Substitutions in a nanobody against a Hyphomicrobiales heme-binding protein

The starting design was a nanobody (VHH) modelled against a heme-binding protein from Hyphomicrobiales, or possibly one domain of it. Residues are numbered sequentially along each chain, not by an antibody scheme.

Target sequence: MDEINYDDVRAAIEVTRSKAQEIGRAFSMAILDSGRNLIAFARLPGAPLGTIEAAQGKAYAAASLGMATQDIDPLVQPGAALYGMPQAHHHPFITFGGGIPFRRGGRLCGAVGVSGGSLDEDIAMATAAVRSLEQAD

Starting nanobody: EVQLVESGGGLVQAGGSLRLFCAASGFTDSDGIWAWLRQAPGKRREWVALIAPDDAQFYADSVKDRFTISRDNAKNTVSLQMNSLKPEDTAIYFCARVERGGKFLWGQGTQVTVSS

Predicted structure:
Amino acid sequence: MDEINYDDVRAAIEVTRSKAQEIGRAFSMAILDSGRNLIAFARLPGAPLGTIEAAQGKAYAAASLGMATQDIDPLVQPGAALYGMPQAHHHPFITFGGGIPFRRGGRLCGAVGVSGGSLDEDIAMATAAVRSLEQAD
Amino acid sequence: EVQLVESGGGLVQAGGSLRLFCAASGFTDSDGIWAWLRQAPGKRREWVALIAPDDAQFYADSVKDRFTISRDNAKNTVSLQMNSLKPEDTAIYFCARVERGGKFLWGQGTQVTVSS
């Protein structure tokens, strides 16, 4: 089955927490389904309040386009083809690195967003979560 | 190689309607996004509408409630229904596709001219 269950969510959160401990970061994390509905949210103690909305906005952007936010970001810069598109959403649409879609059987199932470190660190944490979600059966 | 070909452009009076089509040759995975962009004379190219893999649709404020993007996966096409057209909608309209991993595909454009 391609549907995400509770155990998949718990495993993804734990893998992300372990990665954050390795790099010395506190984070917020959001997992959304392909319809951009919230499945889970976690915030480690000490994660700045701004990470709460940022993690959700990154997951929202990645789920909306089926693309990692690091790949979306160049497309929405001044002069780029999709400039202005993030502002057309009624929800936070955040294109900084750290939002990554996840797939099962080639089908988009949702996205993870992480905020709390550098952009590279957020990408690394989100990647760990996505690998866990894509490996689960 | 994959090519995107737009059609359906032309001359139309203000208040009228027009439907643009875009077909992909030799495509492609189902997880890509389709977009329509336009470039008016003397202006930069701007996005107009986008349809995501789950069929969620997004529109620039200037066309919201007047334009509708839709796709037909069986025919590997996307279309743009343009209603209540205004002279400021005059532009070359481009079809675009962004595939998983960020590969960007671009059409040659079709001219839409809206007379007052």

The nanobody sat on a largely hydrophobic surface, using both its framework and its loops. Framework W47 lay across target L82, G84, M85 and A88, while framework L37 and W106 joined F104 of CDR3 around target A81. In CDR2, L50 met target L65 and L82, and F58 met target S64 and H89. I33 of CDR1 also rested on target L65, and V98 of CDR3 on target M67 and L75. Target R103 had two charged neighbours: D31 of CDR1, which formed a salt bridge with it, and R100 of CDR3, which shared its positive charge.

All structures and effects on binding described here were computed, not measured. Each design was made from, and compared with, the best one so far, called the incumbent. Substitutions always refer to the nanobody.

Y59F+F104K, in CDR2 and CDR3, was predicted to weaken binding greatly. Y59 had only grazed target A88, while F104 had rested on target A81. The variant could not be placed reliably, so its contacts were unknown. A charged lysine may be a poor fit for that nonpolar patch, but the two substitutions were not separated.

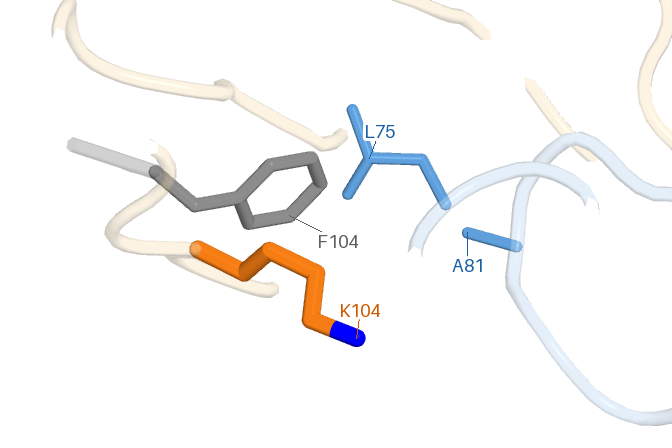
F104K near target L75 and A81, with the old side chain in gray, the new one in orange and target residues in blue. Each close-up shows one of several predicted models, with close polar atoms joined by dashes; the text goes by what most predictions agree on, which may be fewer bonds.

Following D54W+F58H, both in CDR2, the complex showed severely impaired binding in the prediction. D54 had brushed target S34, and F58 had lain against target S64 and H89. No dependable arrangement emerged for this design. Either the bulky tryptophan or the smaller, more polar histidine could have been responsible.

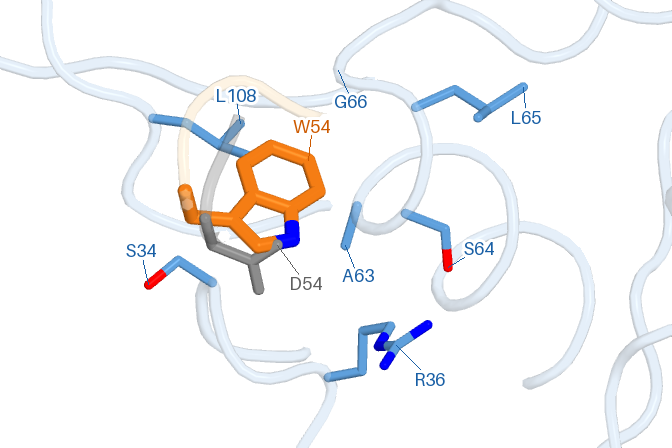
D54W among target S34, R36, S64, L65 and L108.

With D31Y+R100S, in CDR1 and CDR3, predicted affinity stayed about level with the incumbent's. Y31 gave up the salt bridge, instead leaning on target R103 and G106 and hydrogen bonding to the G106 backbone. S100 left target R103 and only skimmed target M67 and D71. Losing an attraction and a repulsion together may have balanced out. The starting design remained the incumbent.

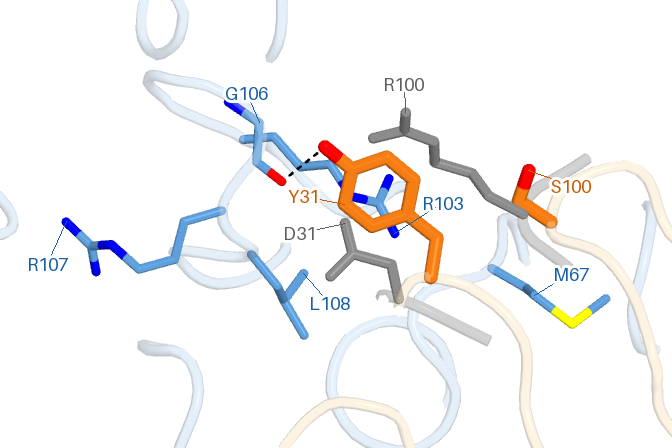
D31Y+R100S beside target M67, R103, G106 and L108.

What L50I did to predicted binding was leave it about as it was. This CDR2 side chain kept target L82 and exchanged target L65 for M85, while nanobody W47 lost touch with target G84. Trading one hydrophobic neighbour for another seemed to be an even exchange.

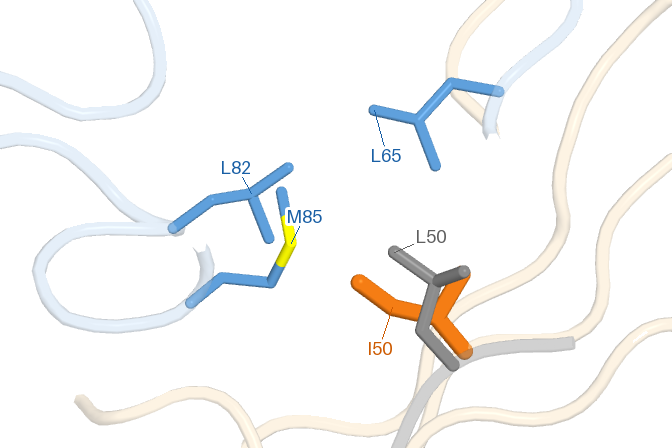
L50I with target L65, L82 and M85.

After R100P in CDR3, the modelled complex showed essentially unchanged binding. Proline made no lasting contact with the target, and nanobody W47 again lost target G84. The arginine had both touched and presumably repelled target R103, so its net contribution may have been small.

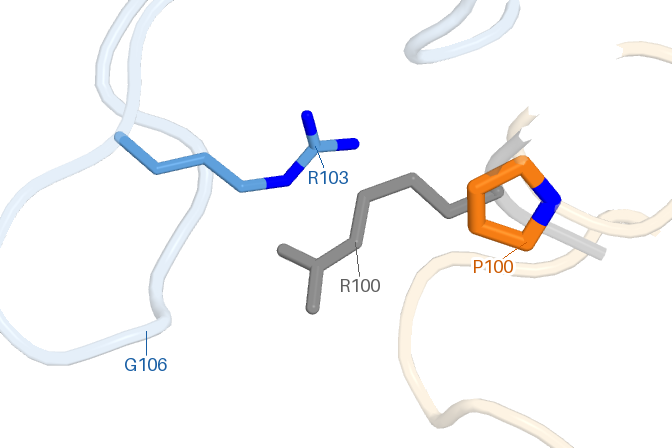
R100P near target R103 and G106.

The P53W variant's computed affinity also stayed close to the incumbent's. In CDR2, proline had just reached target L65, whereas tryptophan lay against target S34 and L108 and hydrogen bonded to the backbone of target A63. Nanobody W47 lost target G84 here too. There was evidently room for a large ring, but its extra contacts brought no net gain.

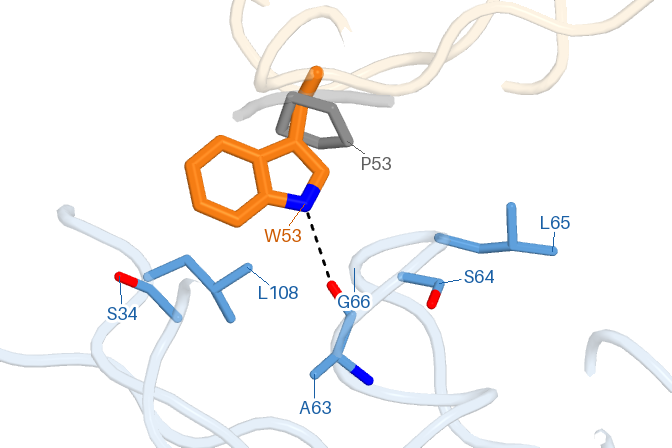
P53W among target S34, A63, L65 and L108.

I33Y, in CDR1, was predicted to weaken binding. Isoleucine had sat against L65, a helix residue of the target, and with tyrosine the nanobody had no trustworthy placement. A long, rigid ring ending in a hydroxyl was probably hard to accommodate where a compact aliphatic group had been.

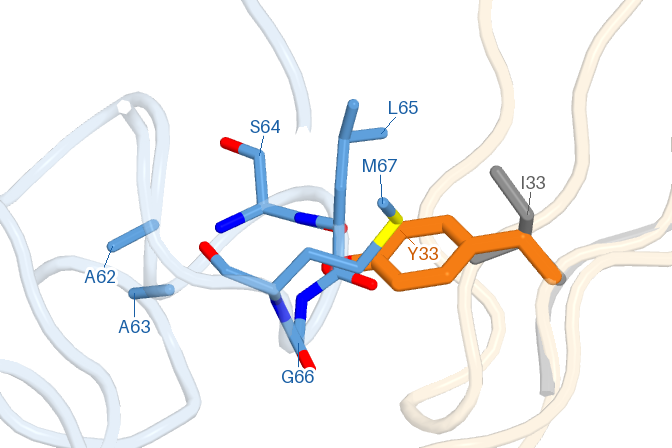
I33Y, laid onto the earlier design's pose, near target S64, L65, G66 and M67.

Following I33Y+F58Y, predicted binding was badly impaired. The substitutions altered the CDR1 contact with target L65 and the CDR2 contact with target S64 and H89, and the position of the nanobody was again uncertain. The drop was larger than with I33Y alone, hinting that a hydroxyl at position 58 added a cost, although no contacts were available to confirm it.

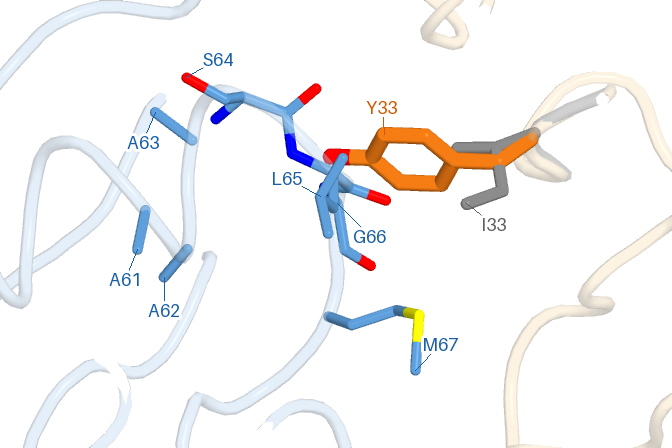
I33Y from this pair, laid onto the earlier design's pose, beside target A63, S64, L65 and M67.

The V98A variant's expected affinity remained near the incumbent's. Shortening this CDR3 side chain removed its contact with target L75 and left only a slight one with target M67, while nanobody P53 gained target L108. Either the valine contributed little or the new contact made up for it.

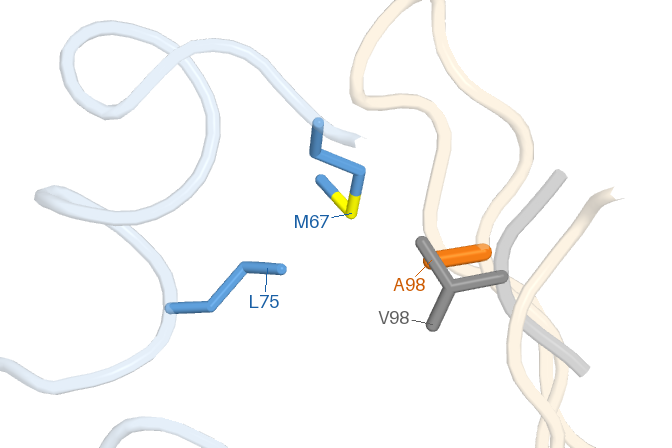
V98A next to target M67 and L75.

What F104I did to predicted binding was strengthen it. Phenylalanine at this CDR3 position had rested on A81 in a target loop, whereas isoleucine settled against L75 in a target helix. A branched aliphatic side chain plausibly fitted that leucine better than the flat ring had fitted the small alanine. This design became the incumbent.

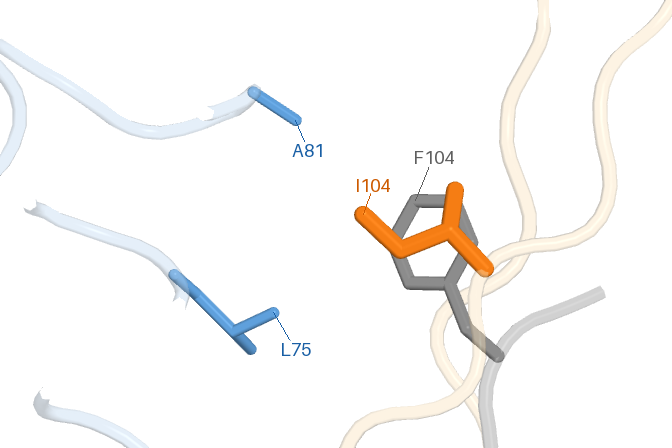
F104I with target L75 and A81.

Following I104W at the same position, the complex showed impaired binding in the model. Tryptophan kept target L75 and added target A81 and L82, so reaching L75 was not sufficient. Its bulk may have disturbed the surrounding fit, though the contacts alone did not explain the loss. Isoleucine was kept.

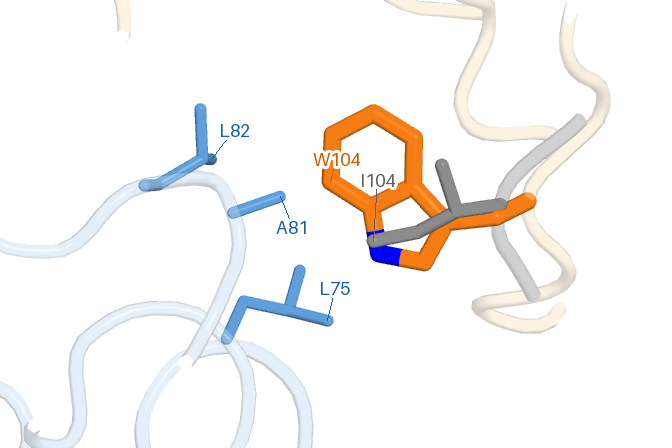
I104W against target L75, A81 and L82.

The I33L variant's predicted affinity held level with the incumbent's. In the incumbent, this CDR1 isoleucine touched target M67 as well as L65, and leucine kept only L65. The M67 contact thus appeared dispensable when an aliphatic group still met L65.

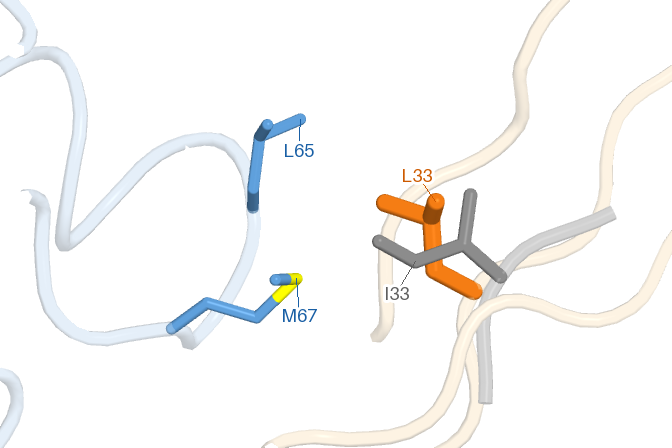
I33L beside target L65 and M67.

Y59V, in CDR2, left computed binding much as it was. Valine, like tyrosine, made only glancing contact with target A88, so the ring seemed unimportant to the interface. That tolerance cast suspicion on F104K in the earlier Y59F+F104K design, without proving the case.

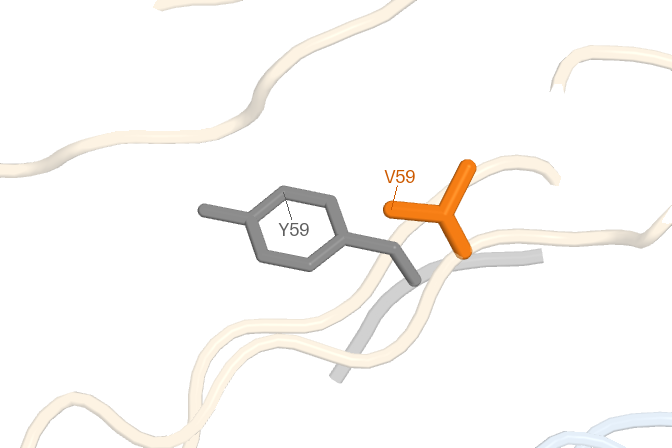
Y59V, with no target residue close enough to be drawn.

After A56L in CDR2, the complex showed improved predicted binding. Alanine had scarcely reached target R36, but leucine lay against target R36, S64 and H89. Nearby, nanobody F58 gained target M85 and F93. The longer side chain probably filled spare space and helped seat its aromatic neighbour, since even polar residues offer carbon surfaces to pack against. The new incumbent carried A56L+F104I.

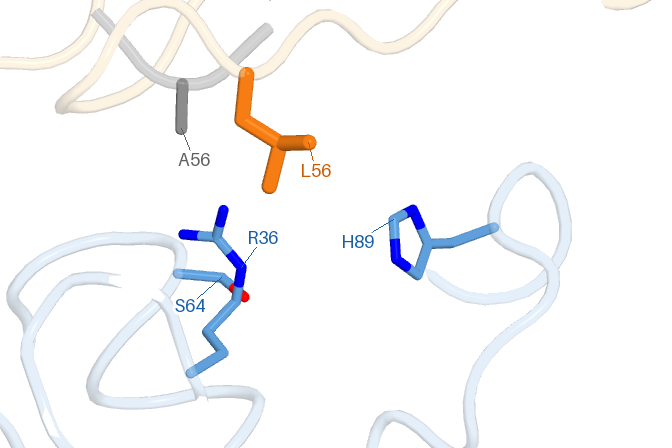
A56L among target R36, S64 and H89.

With G102R in CDR3, predicted affinity sank below the incumbent's. Glycine had lightly touched target M67, D71 and L75. Arginine pressed against target D71, P74 and L75 and formed a salt bridge with D71. Those contacts did not account for the decline; perhaps the loop needed glycine's flexibility, or the charged group was costly to pull out of water.

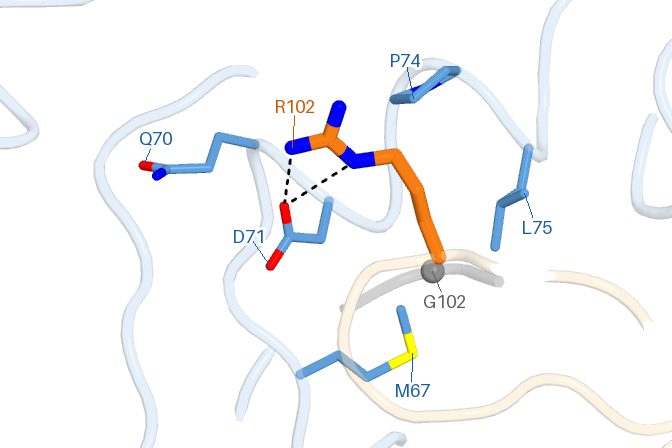
G102R near target M67, D71, P74 and L75.

I33V+R100K, in CDR1 and CDR3, was predicted to strengthen binding. V33 kept target L65 and dropped target M67, while K100, like the arginine, stayed against target R103 despite their shared charge. Slightly smaller side chains may have eased the fit, but the contacts gave no clear reason, and neither substitution was tried alone. Both joined A56L+F104I in the incumbent.

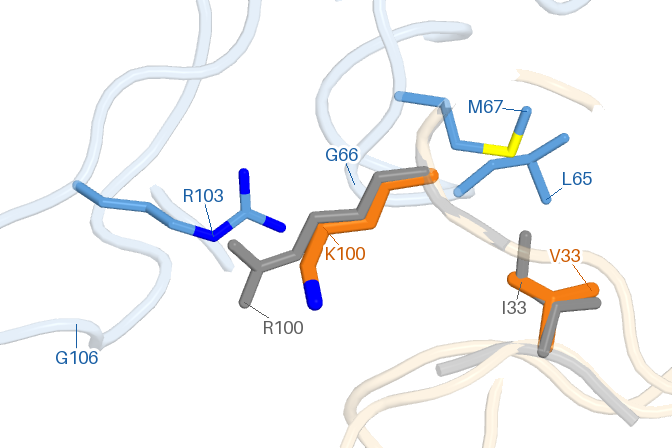
I33V+R100K with target L65, M67 and R103.

Following I104V in CDR3, modelled binding was impaired. One carbon shorter than isoleucine, valine only brushed target L75 and A81. Elsewhere, nanobody L50 gained target L65, but P53 lost target L108, F58 lost target F93 and K100 no longer rested on target R103. Together with the aromatic variants, this suggested that position 104 needed enough length to reach L75 without the bulk of a ring.

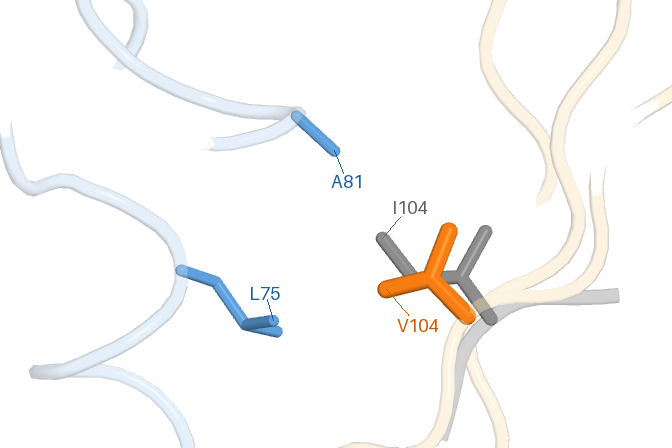
I104V near target L75 and A81.

The E99S variant's predicted affinity stayed about even with the incumbent's. Glutamate and serine at this CDR3 position both merely grazed target M67, so the negative charge appeared to matter little. The substitution was not carried forward.

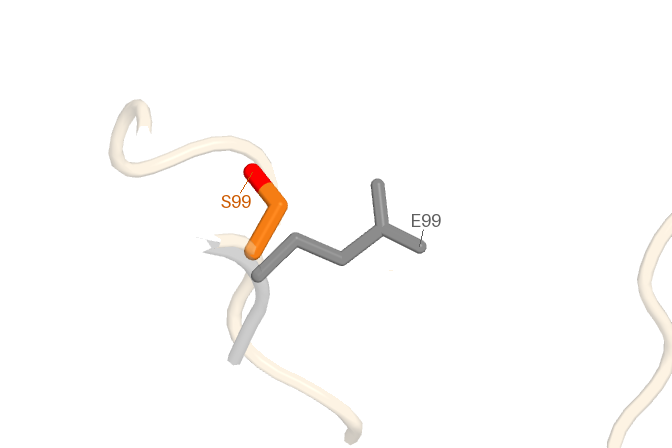
E99S, with no target residue near enough to be shown.

The best design overall was therefore I33V+A56L+R100K+F104I. Its predicted binding was far better than that of the starting design, and its interface was modelled with confidence.

Final nanobody: EVQLVESGGGLVQAGGSLRLFCAASGFTDSDGVWAWLRQAPGKRREWVALIAPDDLQFYADSVKDRFTISRDNAKNTVSLQMNSLKPEDTAIYFCARVEKGGKILWGQGTQVTVSS

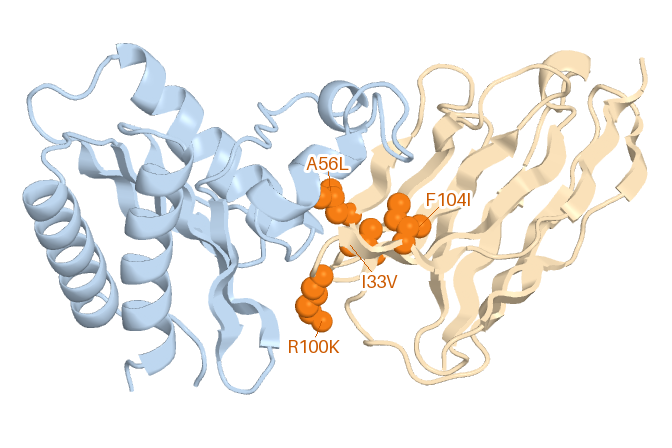
The whole final complex, with the target in pale blue, the nanobody in pale orange and the side chains that differ from the start as orange spheres.

For this target, the predictions favored well-sized hydrophobic side chains over additional polar bonds. The clearest preferences were isoleucine at nanobody position 104, against target L75, and leucine at 56, against target R36 and S64. Position 33 suited a compact aliphatic residue on target L65, with valine favored in combination with K100. F58, which ended up on target M85, H89 and F93, was best retained, although it was only ever replaced in pairs. Framework L37, W47 and W106 covered the target surface from A81 to A88 but were never varied, while L50 and V98 supplied hydrophobic contacts that tolerated a modest change. Positions 53, 59, 99 and 100 were also permissive toward the residues tried.

The predictions disfavored tyrosine at 33, arginine in place of G102, and anything tried at 104 that was bulkier or shorter than isoleucine, with lysine there also suspect. Added contacts, hydrogen bonds and salt bridges did not by themselves improve predicted binding, and fit appeared to count for more.